# Shaping a nanobody against an archaeal nucleotidyltransferase domain-containing protein

Our target, an archaeal nucleotidyltransferase domain-containing protein or one domain of it: MGEEERIDAILIWGSYAKREESARSDVDICIVAPGVDPYLLYKRTLKVGGLDGRLDIKIFELLPLYLKMEVIRDHEIIYARDRLRLYEYFYFFRKLWADQKRRQRL

Our starting binder, a nanobody: DVQLVESGGGLVQPGGSLRLSCAASGDVSSILFAGWYRQAPGKQRELVATILSPAMTLYADSVKGRFTISRDNAKNTVYLQMNSLRPEDTAVYYCNAMVTLRSGPSGRYWGQGTLVTVSS

Computed backbone of the complex, before any changes:
Amino acid sequence: MGEEERIDAILIWGSYAKREESARSDVDICIVAPGVDPYLLYKRTLKVGGLDGRLDIKIFELLPLYLKMEVIRDHEIIYARDRLRLYEYFYFFRKLWADQKRRQRL
Amino acid sequence: DVQLVESGGGLVQPGGSLRLSCAASGDVSSILFAGWYRQAPGKQRELVATILSPAMTLYADSVKGRFTISRDNAKNTVYLQMNSLRPEDTAVYYCNAMVTLRSGPSGRYWGQGTLVTVSS
Repeated sequence: MGEEERIDAILIWGSYAKREESARSDVDICIVAPGVDPYLLYKRTLKVGGLDGRLDIKIFELLPLYLKMEVIRDHEIIYARDRLRLYEYFYFFRKLWADQKRRQRL
Repeated sequence: DVQLVESGGGLVQPGGSLRLSCAASGDVSSILFAGWYRQAPGKQRELVATILSPAMTLYADSVKGRFTISRDNAKNTVYLQMNSLRPEDTAVYYCNAMVTLRSGPSGRYWGQGTLVTVSS
């Protein structure tokens, strides 16, 4: 499938990645796929269903910046096409975050 | 308290098929997601396939179209159907799964591995 070829990473994040999980906590998954139409990818995650109720799947490109930063800050990698390219992509958002913080001080 | 046990490895001729199983036992309520990894001698362990749900699976390019990952939630078991096997598929295959415990937080576990040898 062409969309599988364009997924850059699948990450665990949130309470599990911070070692704060409890027996009732969802496992937060984040899919990083800048080369994929995020609406189509979102629809695929809906077809996963809520029956398990324990996987919370997010699409990195649809997250607001503060949540992107939470993913970048604390995650475990399940899959990465290219770790160097992934971290270069993350660095772009770290720069955006730093710029936003400077402007808020003004 | 949790064990992942792989089975189904063995010696097979090129072009043949094998089905690997990974059963989770112990203090297990469910498998949230799982993957198969392999390590050939002298190489790093690499992802072969991962399954987040029946609708969301990923495969390494080298196995796409030949391997199929699936799972049986009632049995807490993950499968890897391997078709059209090639000598370069020879490796120890490992299962890794995120498992929900009956009495505790979810955790990731590795199996001990099962050897697949593809040779004439």

The site centres on hydrophobic target strands bearing Ile10, Ile12, Ile29 and Ile78, flanked by a helix and polar loops. The binder meets it with all three binding loops, CDR1 to CDR3, and some framework. We number each chain sequentially, without an antibody scheme. All structures and binding effects here are computed predictions, not experimental findings.

## G104P

We begin in the binder's CDR3, where proline replaces Gly104, which grazes target Ala23. The mutation is predicted to be tolerated, without gain, so we keep the starting design. Pro104 brushes target Ser22 instead, trading one marginal contact for another.

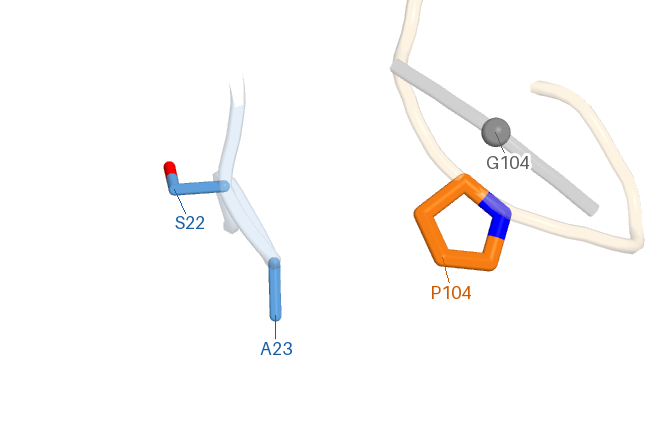
G104P beside target Ser22 and Ala23, with the old residue gray, the new one orange and target residues blue. In every panel, a dashed line is a polar contact in that particular model; only those that persist from model to model count as bonds in the text.

## L52R, S53V, A55I and P105F

In CDR2, Leu52 rests on target Ile10, Ser53 meets target Val48, and Ala55 has no steady partner. In CDR3, Pro105 lies against target Glu21 and Ser22. Changing all four is predicted to destabilize the complex severely. The mutant cannot be placed reliably. Arginine among hydrophobic side chains is a plausible cause, but we cannot separate the mutations.

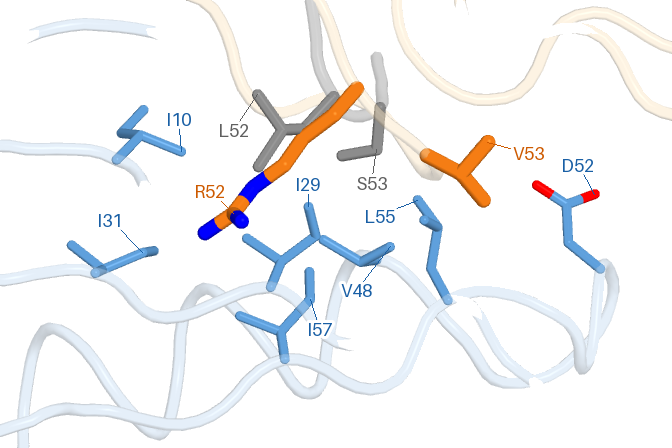
L52R and S53V laid onto the earlier pose, near target Ile10, Val48 and Ile57.

## L58F and P105H

Binder Leu58, touching target Glu4, Ile7 and Ile10, becomes phenylalanine, while Pro105, beside target Glu21 and Ser22, becomes histidine. The modelled interaction gets stronger, and this mutant becomes the running best. Phe58 covers target Ile7 and Ile10, and His105 meets target Ser22 and Ala23. An aromatic ring may suit the isoleucines, and histidine the polar loop, though either could account for the gain.

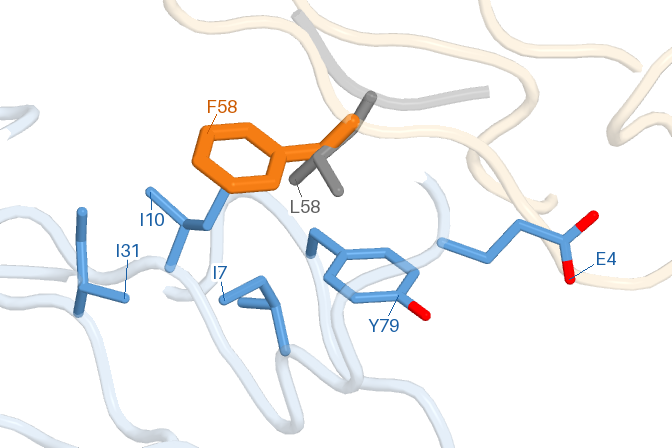
L58F with target Glu4, Ile7 and Ile10.

## P54D

Binder Pro54 only skims target Leu51. With aspartate there, predicted binding is about the same, and the running best stands. Asp54 finds no lasting partner, which suggests that this position contributes little.

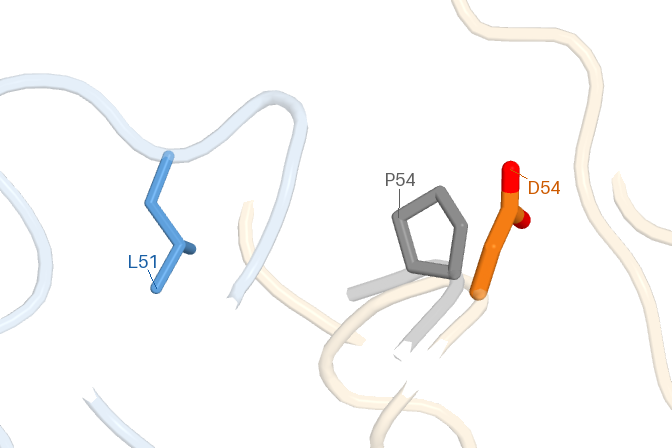
P54D beside target Leu51.

## S53R and F58L

Now binder Ser53, against target Val48, becomes arginine, and Phe58, on target Ile7 and Ile10, returns to leucine. The pair is predicted to diminish binding. Arg53 hydrogen-bonds to the target backbone at Thr45 and Leu55 and leans on target Ile57, while Leu58 meets target Ile7 and Tyr79. But the binder shifts, parting its Leu32 from target Arg54 and its Met56 from target Val48. That displacement, or the missing ring, may outweigh the new bonds.

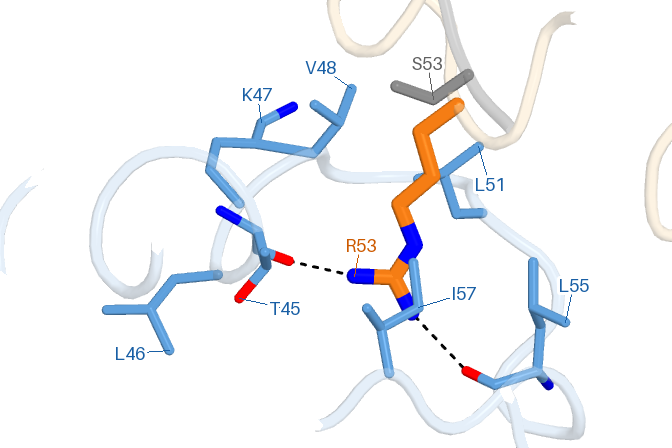
S53R among target Thr45, Val48, Leu55 and Ile57.

## F33W and S106D

Phe33 of CDR1 nestles among target Ile12, Ile29, Leu55 and Ile78, whereas Ser106 of CDR3 just reaches target Tyr16 and Val27. With tryptophan and aspartate in their places, the modelled interaction gets much weaker. Trp33 keeps only target Ile12 and Ile78. Asp106 gains a salt bridge to target Arg54 and contacts target Val27, which binder Met98 loses. The larger ring may fit poorly, though aspartate could share the blame.

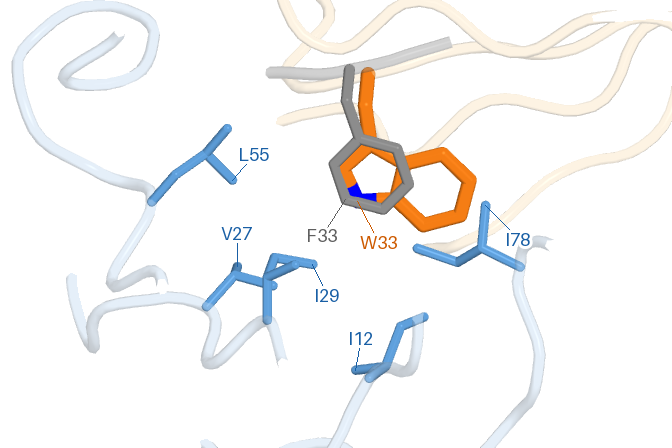
F33W among target Ile12, Ile29, Leu55 and Ile78.

## F33P, F58Y, T100V and S106N

This mutant alters binder Phe33 and Phe58, both seated on target isoleucines, along with Thr100 and Ser106, which graze target Arg54 and the Tyr16 and Val27 pair, respectively. The combination is predicted to be highly damaging. No dependable pose emerges, so contacts cannot tell us why. Proline at 33 is one suspect, since it removes a well-packed ring and constrains the backbone.

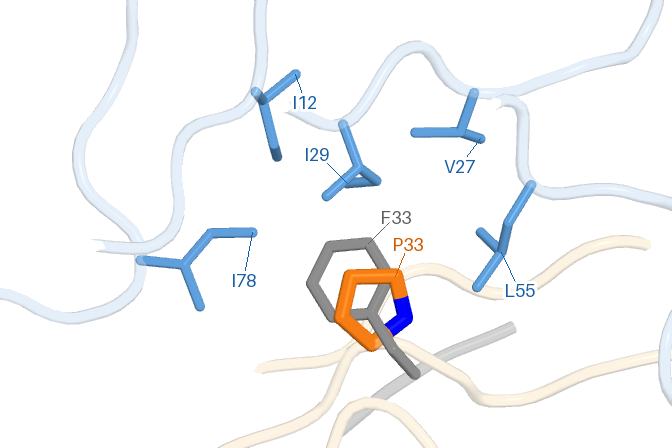
F33P with target Ile12, Ile29, Leu55 and Ile78.

## S106P

What if binder Ser106, lightly touching target Tyr16 and Val27, changes alone? Proline is predicted to be tolerated but no better, and we keep serine. Pro106 fits against target Tyr16, Glu21 and Val27, so added contact need not bring an advantage.

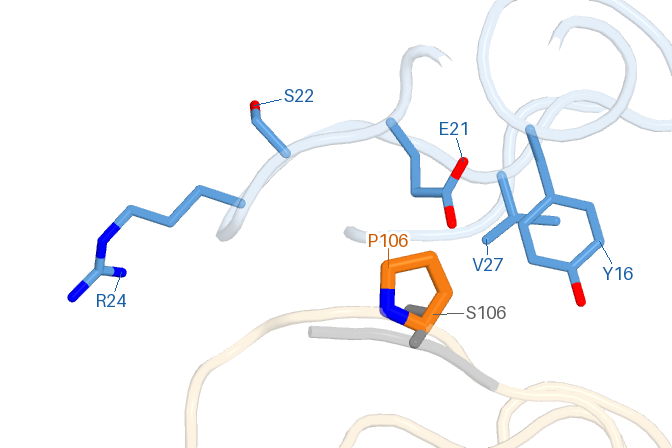
S106P near target Tyr16, Glu21 and Val27.

## T50S, L52V, T57S and S106E

All four binder residues make only glancing contacts at this stage: Thr50 with target Ile10 and Ile78, Leu52 with a hydrophobic patch including target Ile57, Thr57 with target Arg44, and Ser106 with target Tyr16 and Val27. Together, the mutations are predicted to diminish binding sharply. The mutant's placement is uncertain. Trimming three CDR2 side chains might leave gaps, or glutamate might be unwelcome.

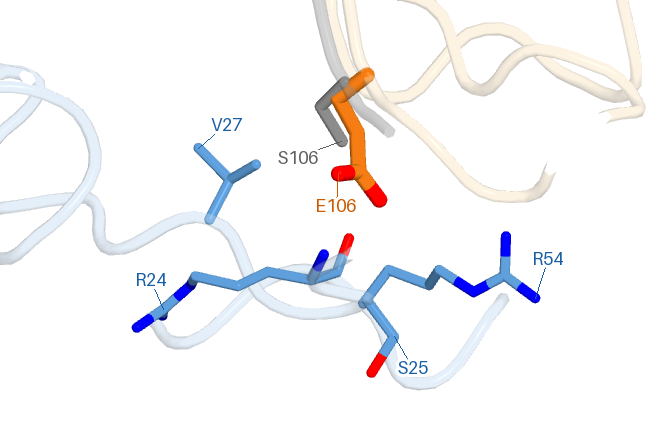
S106E laid onto the earlier pose, near target Arg24, Val27 and Arg54.

## T50V

Binder Thr50, just within reach of target Ile10 and Ile78, swaps its hydroxyl for a methyl. This is predicted to stabilize the complex, and we carry Val50 forward. Its contacts remain light, while a salt bridge appears between binder Asp61 and target Arg6. Valine probably suits these nonpolar neighbours because it keeps threonine's shape without needing a hydrogen-bond partner.

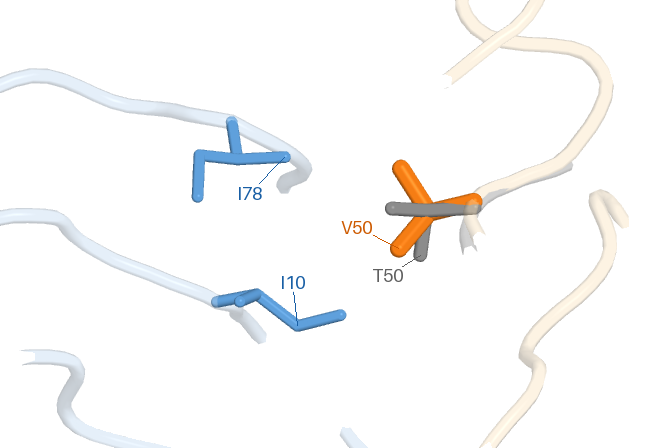
T50V beside target Ile10 and Ile78.

## L52W, S53L, F58I and G107Y

In the running best, Leu52 sits on target Ile57, Ser53 on target Val48, and Phe58 on target Ile7, Ile10 and Ile31, while Gly107 skims target Tyr16. Replacing all four makes the modelled interaction far weaker. Trp52 reaches target Ile10, Ile29 and Ile31, Leu53 and Ile58 still pack, and Tyr107 adds little. Binder Met56, however, loses target Ile31 and Thr45, suggesting that extra bulk crowds CDR2.

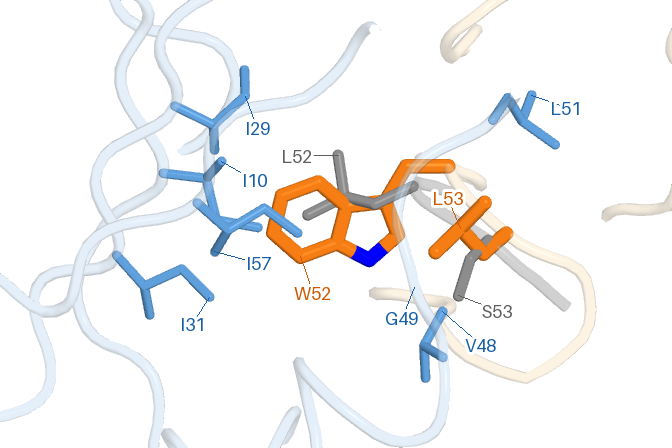
L52W and S53L among target Ile10, Ile29, Ile31 and Val48.

## S106P alongside Val50

We return to proline at binder position 106, where serine now makes a backbone hydrogen bond to target Glu21. Predicted binding is essentially unchanged, so serine stays. Pro106 again meets target Tyr16, Glu21 and Val27, but the hydrogen bond goes, and binder His105 also lets go of Glu21. Gains and losses may cancel.

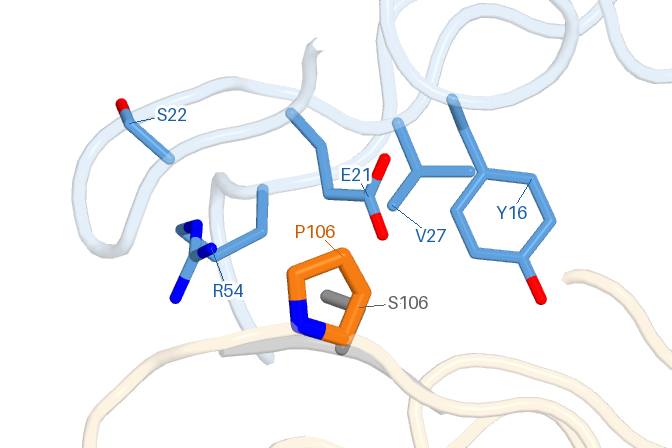
S106P with target Tyr16, Glu21, Ser22 and Val27.

## S53G, P54D, A55D and T100K

On the binder, Ser53 contacts target Val48, Pro54 has no steady partner, and Ala55 and Thr100 brush target Arg44 and Arg54, respectively. This set is predicted to boost binding, and all four mutations enter the running best.

Lys100 forms a salt bridge with target Asp52 and lies along target Arg54, despite their like charges. Gly53, Asp54 and Asp55 touch the target only lightly. Binder Phe58 gains target Arg44, while binder Phe33 loses target Leu55. The salt bridge may help, and glycine may relax the CDR2 turn, but neither is tested alone.

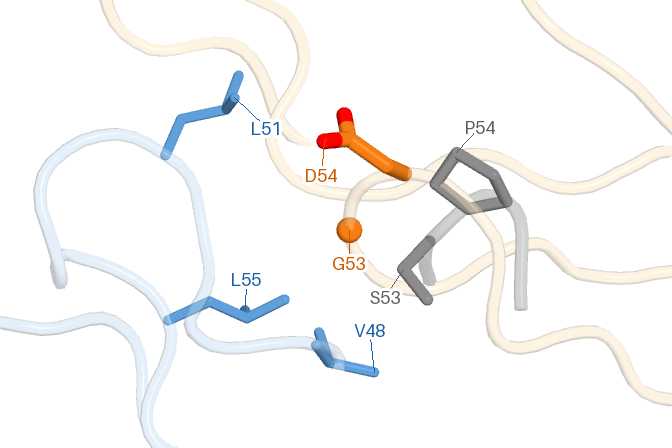
S53G and P54D near target Val48, Leu51 and Leu55.

## T57V and R108I

Binder Thr57 grazes target Arg44. Binder Arg108 rests on target Ile12, makes a backbone hydrogen bond with target Tyr16 and pairs with target Glu76. Making both hydrophobic is predicted to destabilize the complex. Val57 gains a backbone hydrogen bond to target Arg44, and Ile108 contacts target Ile12 and Tyr16. Arginine's salt bridge and hydrogen bond are gone, which is the likeliest cost.

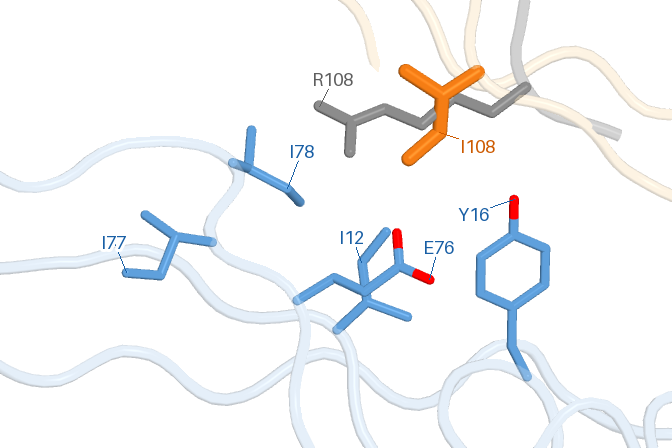
R108I with target Ile12, Tyr16 and Glu76.

## L32G

In CDR1, Leu32 lies against target Val27, and glycine removes its side chain. The modelled interaction gets much weaker. Gly32 scarcely reaches target Leu55, and the effect spreads: binder Leu52 loses target Ile57, and binder Phe58 loses target Ile31 and Arg44. This single mutation suggests that leucine helps seat the neighbouring loop as well as its own.

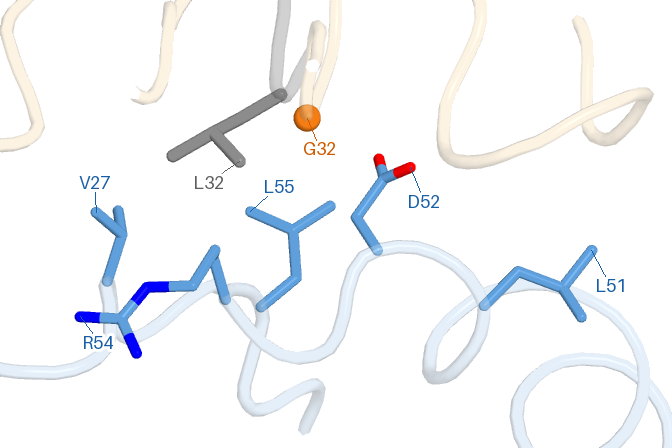
L32G near target Val27, Arg54 and Leu55.

## G53Y and Y59N

Binder Gly53, lightly touching target Val48 and Leu55, becomes tyrosine, and Tyr59, with no steady target contact, becomes asparagine. The pair is predicted to be damaging. Tyr53 nevertheless presses on target Val48, Leu55 and Ile57 and hydrogen-bonds to the backbone of Leu55, so the contacts do not explain the loss. The turn may prefer a small residue, or Tyr59 may support the binder's own fold.

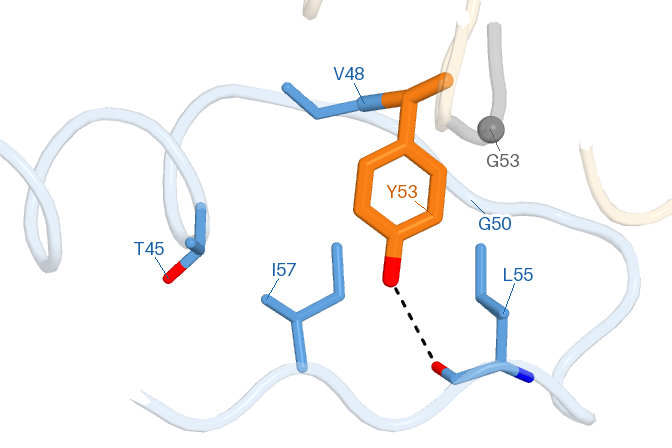
G53Y among target Val48, Leu55 and Ile57.

## What this target wants from a binder

The overall best design carries T50V, S53G, P54D, A55D, L58F, T100K and P105H. Its modelled interaction is far stronger than the starting design's, and its interface is confidently predicted.

Its sequence: DVQLVESGGGLVQPGGSLRLSCAASGDVSSILFAGWYRQAPGKQRELVAVILGDDMTFYADSVKGRFTISRDNAKNTVYLQMNSLRPEDTAVYYCNAMVKLRSGHSGRYWGQGTLVTVSS

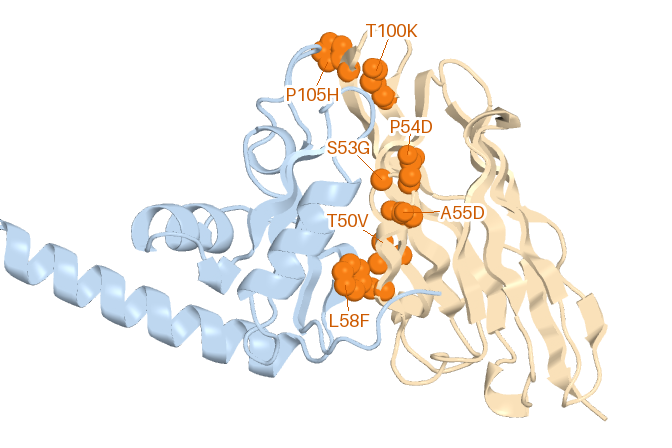
The whole final complex, with the target pale blue, the binder pale orange and side chains that differ from the start as orange spheres.

The predictions favor a closely fitted hydrophobic centre. Binder Leu32 belongs against target Val27, and binder Phe33 among target Ile12, Ile29 and Ile78. In CDR2, Leu52, Met56 and Phe58 cover neighbouring isoleucines and the target helix, with nonpolar valine preferred to threonine at 50.

Around that centre, they favor polar partners: binder Lys100 for target Asp52, binder His105 for target Glu21, and binder Arg108 for target Glu76. Binder positions 104 and 106 accept proline without benefit.

They argue most directly against stripping away binder Leu32. With less certainty, because those mutations come in groups, they also discourage replacing binder Phe33, Leu52 or Arg108, enlarging position 53, or putting an acidic side chain at 106.